# Mutating a nanobody against a bacterial Bro-N domain-containing protein

The target was a bacterial Bro-N domain-containing protein.

Target sequence: MSNDIKLFEGNQIRSSWDNEKEEWYFSIVDIIGVLTDSKDSGAYWRKLKQRLKEEGSEVVTFCHVLKLKSPKDGKMYKTDVAS

Starting nanobody, numbered sequentially: QVQLVESGGGLVQAGGSLRLSCAASGRTLNNYLVGWFRQAPGKEREIVGAILHSLGIPYYADSVRGRVTISRDYAQNTVYLQMNSLKPEDTAVYYCAAPRMRPGPLSLGAESFDYWGQGTQVTVSS

Backbone model:
Amino acid sequence: MSNDIKLFEGNQIRSSWDNEKEEWYFSIVDIIGVLTDSKDSGAYWRKLKQRLKEEGSEVVTFCHVLKLKSPKDGKMYKTDVAS
Amino acid sequence: QVQLVESGGGLVQAGGSLRLSCAASGRTLNNYLVGWFRQAPGKEREIVGAILHSLGIPYYADSVRGRVTISRDYAQNTVYLQMNSLKPEDTAVYYCAAPRMRPGPLSLGAESFDYWGQGTQVTVSS
């Protein structure tokens, strides 16, 4: 799998390719940055994820965790992703 | 492959409301980003809003913020655009669209979307 970072009007969407499923997985917080213009997409996602869990929503089970490289420091962090 | 079909367009008086539907077939929209676009006569196609189908996270363009709501029915593989307080300026063909998620930049411009419905006409009379 490879991690790709692409610049888009100041927003980067981190991705990882799954060779077996032949599908791209994308960072949820990066997508939230595109959708909401949030100043802190991580905080936005954490609050939303908690609300969905408290409401009994099962949609959070569609999220997976992968380690992706941070563009800020180059280190790998556990990141919620979706295809 | 995903196939998108819009419905719910029609004629409505200014100040009225209308709900459009975008039904998907061929593939579930689990984690797809679904966008609503419109194109008025003589103008370029512009985004109205979008929703991350699985998580229900919406985006709204400034031109319609506060007057539209995008929602989805995950089980029916359908996305909705509820439009309220309609103005004659909202007259356009409305399209739903979805990107082929792939490496590269992601934008909410029409060029980033690959699958398109045929459109449904919305006409707002004064």

All structures and binding changes here were computed, reflecting how a prediction model rated each variant's interface, and none was measured.

## Y32F

The starting nanobody had no reliable pose, so no contacts could be assigned to Tyr32 in CDR1. With phenylalanine there, predicted affinity was higher, and this design became the incumbent. Phe32 rested against the target's Ala82 and Ser83; losing the hydroxyl may have made the ring easier to bury.

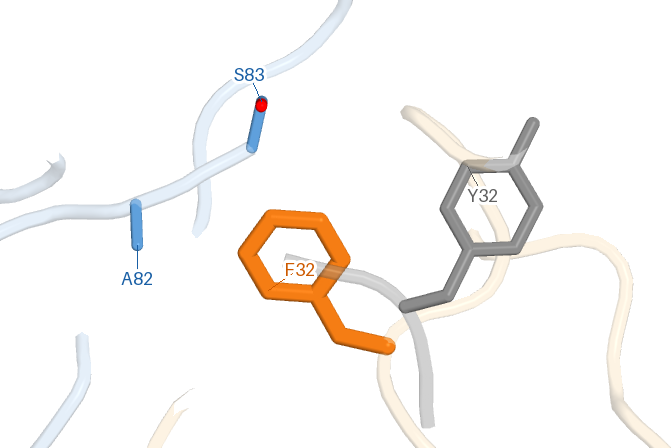
Y32F beside target Ala82 and Ser83, with the old side chain in gray, the new one in orange and target residues in blue. Here and below, any dashes link polar atoms that lie close in one sampled model; the text follows the consensus of the predictions, so the two can differ.

## L52Y/Y59M/L106N

In CDR2, Leu52 touched target Ile31 and Leu35, and Tyr59 touched Leu7 and Leu35. Leu106 in CDR3 lay against target Ile13 and Val34 and shared a backbone hydrogen bond with Asn11. Replacing all three weakened the modelled interaction and left no dependable pose. Disrupted nonpolar packing was a plausible cause, though no single mutation could be blamed.

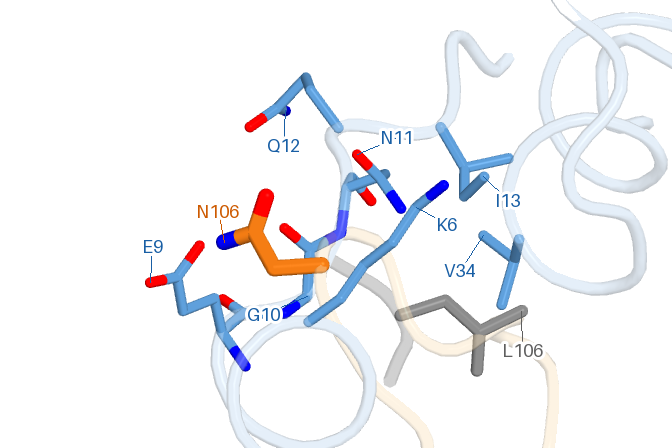
L106N overlaid on the incumbent's pose, near target Asn11, Ile13 and Val34.

## Y59P/L106S/G109Y

This design changed Tyr59 and Leu106 again, along with CDR3's Gly109, which grazed target Leu7 and Phe8. The combination was predicted to be harmful, and its placement was uncertain. Proline and serine probably could not cover the greasy surface that the larger residues had occupied.

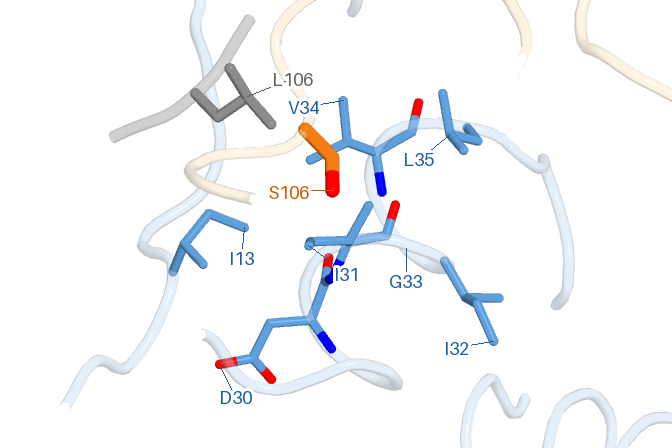
L106S overlaid on the incumbent's pose, near target Ile13, Val34 and Leu35.

## P99T

Pro99 in CDR3 had no lasting contact with the target. Threonine made predicted affinity much higher, giving a new incumbent that retained Phe32.

Thr99 made no steady contact either, but the pose shifted. The binder's Pro103 gained packing on target Phe26, while Leu33 left target Leu35, Ile57 left target Tyr44, and Leu106 lost its hydrogen bond to target Asn11. Removing proline's backbone constraint may have let the loop settle into a better fit.

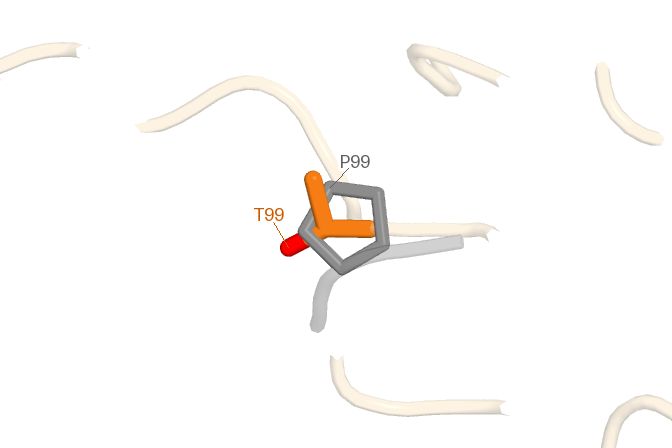
P99T with the old binder overlaid on the new pose, and no target residue near enough to draw.

## L52K/L55K/L108F

Leu52 sat against target Ile31, its CDR2 neighbor Leu55 against Ile28, Trp45 and Val59, and CDR3's Leu108 against Phe8. The modelled interaction became much weaker with these mutations, and no convincing pose emerged. Burying charged lysines among hydrocarbon side chains was probably costly, although Phe108 may have contributed.

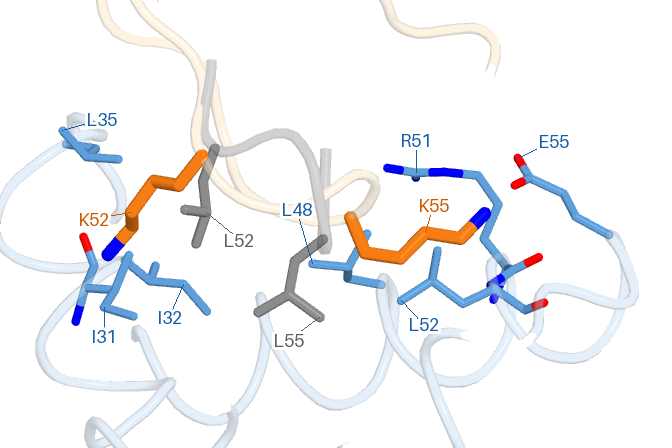
L55K and L52K overlaid on the incumbent's pose, near target Ile31, Leu35, Leu48 and Leu52.

## I57P

Ile57 in CDR2 nestled against the target's helical residues Ile32, Leu35 and Leu48. Proline was predicted to weaken binding sharply. The variant could not be placed reliably, perhaps because proline both shortened the hydrophobic reach and constrained the loop.

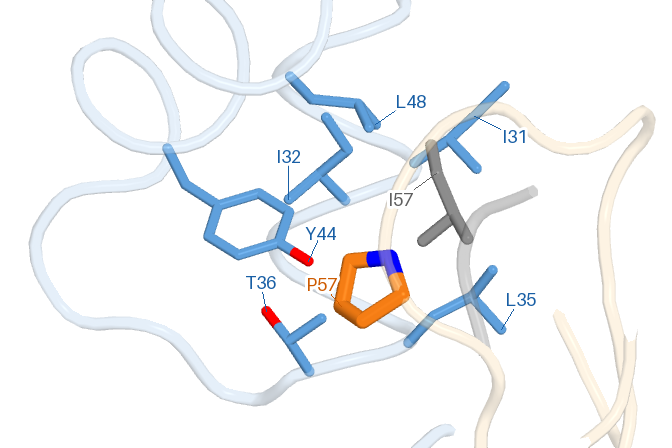
I57P near target Ile32, Leu35 and Leu48.

## S54L/L55V/G104Y

Ser54 brushed target Val59 and Ser83, Leu55 held its contacts with Ile28, Trp45 and Val59, and Gly104 in CDR3 had no regular partner. Predicted affinity was much lower for this design.

In a shifted pose, Leu54 met target Val59 and Phe62, Val55 met Leu52, and Tyr104 skimmed Leu7 and Phe8. The binder's Ile47, Tyr59 and Met101 also reached target Asn3, Ile5 and Phe8, respectively. These gains apparently did not make up for the original fit, possibly that of Leu55.

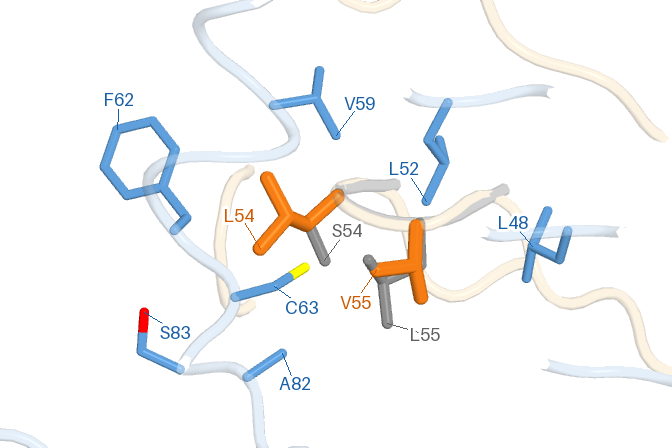
L55V and S54L near target Leu52, Val59 and Phe62.

## P58R

Pro58 in CDR2 lightly touched target Leu35, Thr36 and Tyr44. Arginine was predicted to be harmful. It lay close to target Arg51, suggesting repulsion between positive charges. The loss came despite new packing of binder Ile57 on target Ile31 and binder Leu108 on target Leu35, and a restored backbone bond from Leu106 to target Asn11.

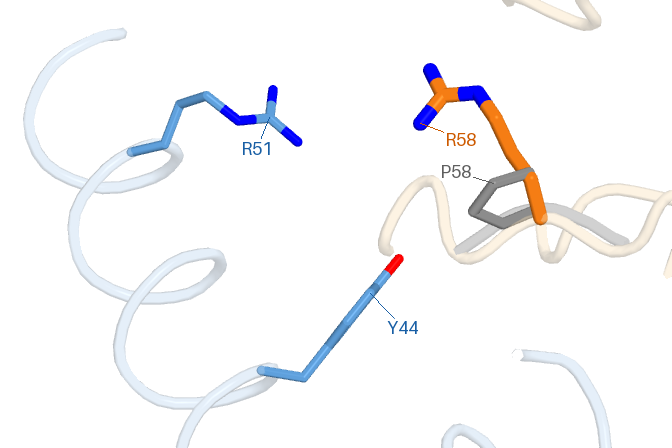
P58R near target Tyr44 and Arg51.

## L55R

Here Leu55, the partner of target Ile28, Trp45 and Val59, was changed alone. The modelled interaction grew far weaker, with no trustworthy pose. This hydrophobic site probably offered little to compensate for stripping water from a charged group.

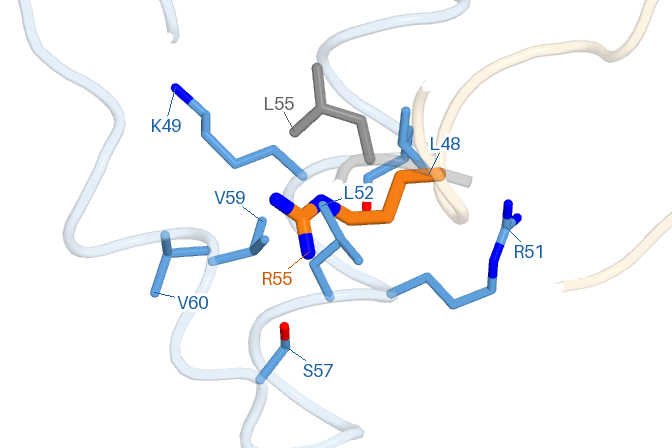
L55R overlaid on the incumbent's pose, near target Leu48, Leu52 and Val59.

## L33V/G104Q/L108I

Leu33 in CDR1 grazed target Leu35, Gly104 had no steady partner, and Leu108 rested on target Phe8. Together the mutations were predicted to be very harmful. Val33 and Gln104 made no consistent contact, Ile108 lay on target Ile5 and Leu7, and the binder's Glu111 approached the like-charged target Asp4. These modest changes did not clearly explain so large a loss.

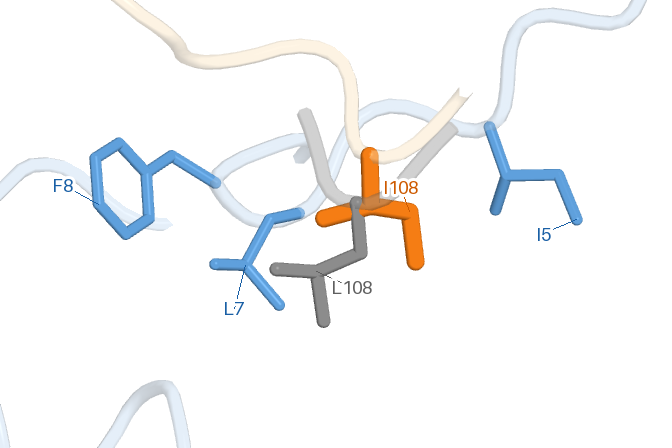
L108I near target Ile5, Leu7 and Phe8.

## P103V

Pro103 in CDR3 lay against the target's aromatic strand residues Trp24 and Phe26. With valine, predicted affinity was lower. Val103 kept both partners, so the difference may have come from proline's rigidity or from the way its ring fits against aromatic faces.

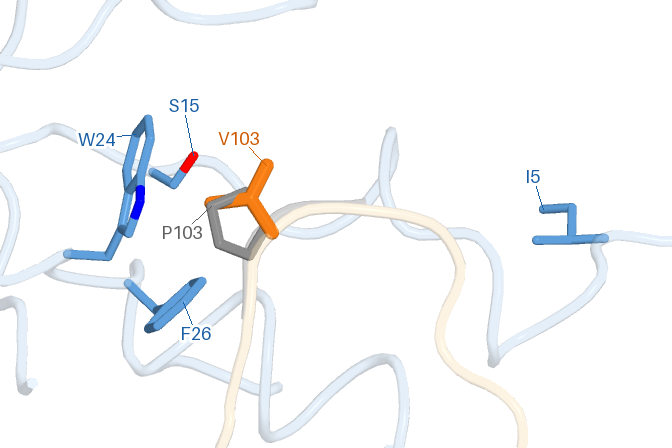
P103V beside target Trp24 and Phe26.

## S54T/L55I/G104A

This design made conservative changes to Ser54, which skimmed target Val59 and Ser83, to Leu55, which contacted Ile28, Trp45 and Val59, and to the unengaged Gly104. They were predicted to weaken binding.

Thr54 touched target Phe62, Ile55 touched Ile28, Leu52 and Ala82, and Ala104 remained free; binder Ile57 gained target Ile31. Shape may have mattered at position 55, but every design that replaced Gly104 also lost ground, so the causes could not be separated.

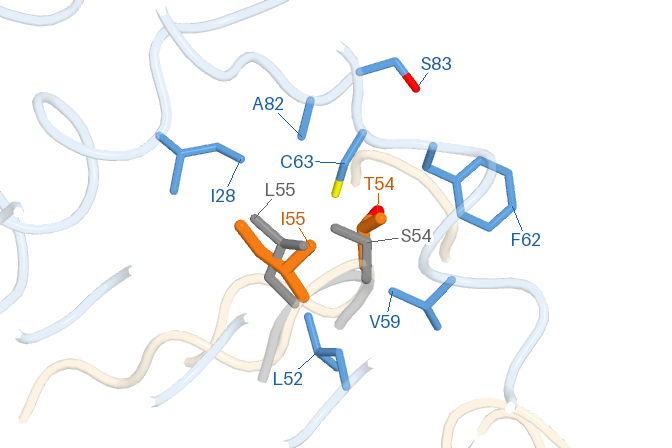
L55I and S54T near target Ile28, Leu52, Phe62 and Ala82.

## E111D

Glu111 in CDR3 had no persistent target contact. Shortening it to aspartate was predicted to be harmless but brought no gain, so the incumbent stayed. Asp111 was equally unengaged, and keeping the same charge presumably changed little.

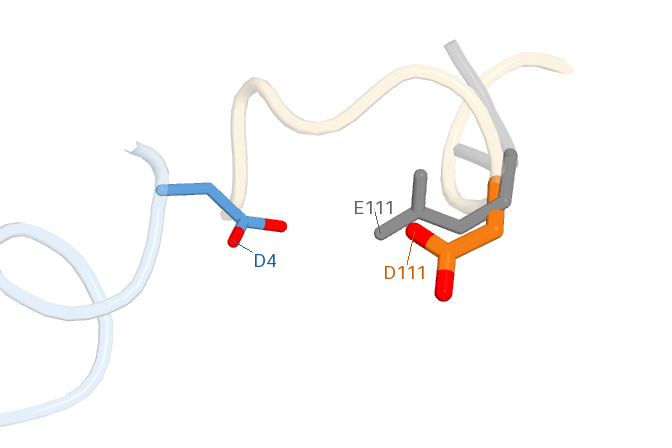
E111D with target Asp4.

## N31E/L55R/P105S

Asn31 in CDR1 just reached target Ser83, Leu55 occupied its site by Ile28, Trp45 and Val59, and CDR3's Pro105 had no stable partner. Predicted affinity was far lower, and the pose was unresolved. L55R had done the same alone, so the result said little about its companions.

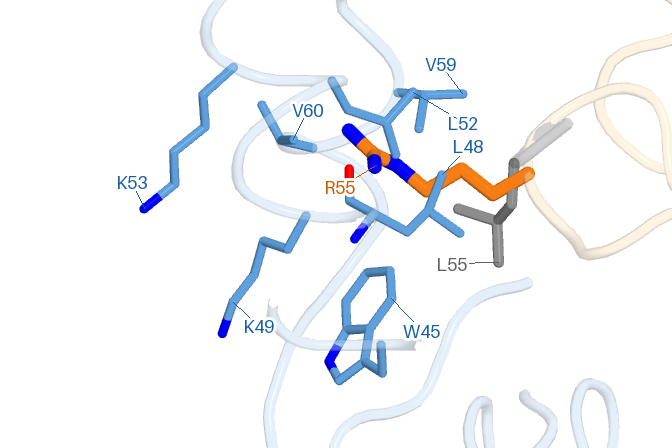
L55R overlaid on the incumbent's pose, near target Trp45, Leu48, Leu52 and Val59.

## G56A

Gly56 lay between Leu55 and Ile57 without steadily touching the target. Alanine left the modelled interaction essentially unchanged and was not adopted. Ala56 found no partner, although binder Ile57 picked up target Ile31. The loop seemed to have room for a methyl group.

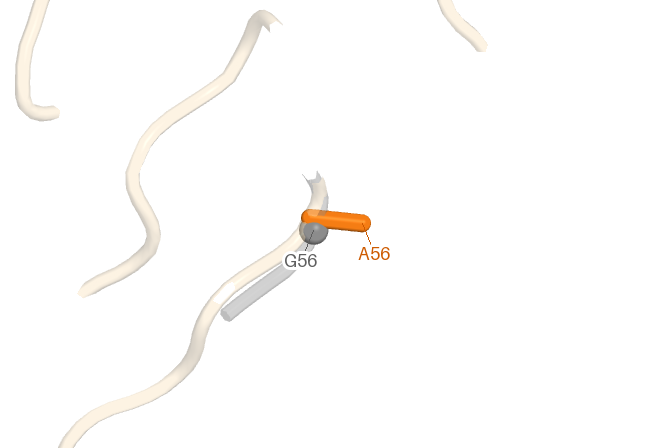
G56A, with no target residue near enough to draw.

## H53Y/R102V/P105V

His53 in CDR2 and Pro105 in CDR3 made no regular contacts, while Arg102 brushed target Phe26. The three mutations were predicted to strengthen binding, and the design replaced the incumbent.

Tyr53 and Val105 stayed unengaged, and Val102 lightly touched target Phe8, Trp24 and Phe26. The binder's Ile57, Tyr59 and Met101 gained target Ile31, Ile5 and Leu7, respectively, while Leu55 lost target Trp45. A nonpolar residue may have suited the aromatic patch better than arginine, but none of the mutations was tested alone.

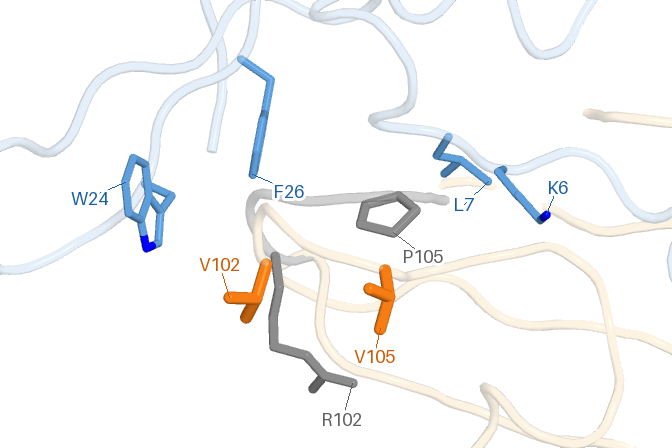
R102V and P105V near target Lys6, Leu7, Trp24 and Phe26.

## What the target wants from a binder

The best design carried Y32F/H53Y/P99T/R102V/P105V, with a confidently modelled interface and much higher predicted affinity than the start.

Final sequence: QVQLVESGGGLVQAGGSLRLSCAASGRTLNNFLVGWFRQAPGKEREIVGAILYSLGIPYYADSVRGRVTISRDYAQNTVYLQMNSLKPEDTAVYYCAATRMVPGVLSLGAESFDYWGQGTQVTVSS

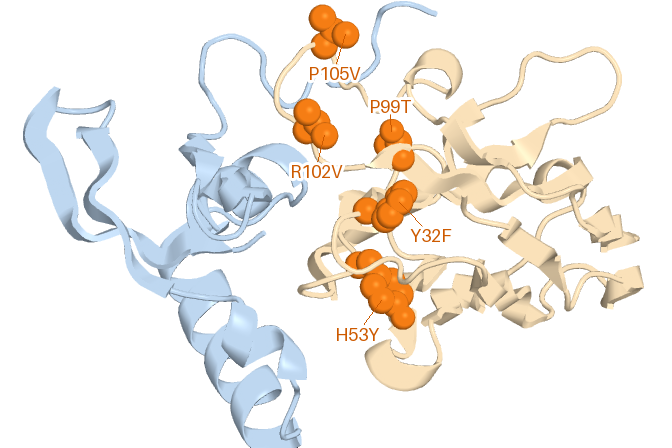
The final complex, with the target in pale blue, the binder in pale orange and side chains differing from the start as orange spheres.

The predictions favored aliphatic CDR2 side chains against the target's helical face: Leu52 on Ile31, Leu55 on Ile28 and Ala82, and Ile57 on Ile31, Ile32, Leu35 and Leu48. The binder's aromatic Tyr59 extended this surface to target Ile5 and Leu35.

In CDR3, they favored nonpolar cover for a second patch, with Met101 on target Leu7 and Phe26, and Pro103 on Phe8, Trp24 and Phe26. Leu106 and Leu108 added packing and formed backbone hydrogen bonds with target Leu7 and Ile5, respectively, while Ser107 rested on target Lys6.

Polar support came from Ser54, hydrogen-bonded to the backbone of target Ser83, and framework Arg65, salt-bridged to target Asp37. Framework Tyr74 lay on target Val59. The binder's Glu111 remained near target Asp4, a possible repulsion.

The predictions disfavored positive charge at binder positions 55 and 58, proline at 57 and valine in place of Pro103. They strongly preferred threonine to proline at 99, a position that apparently shaped the fit without steadily touching the target.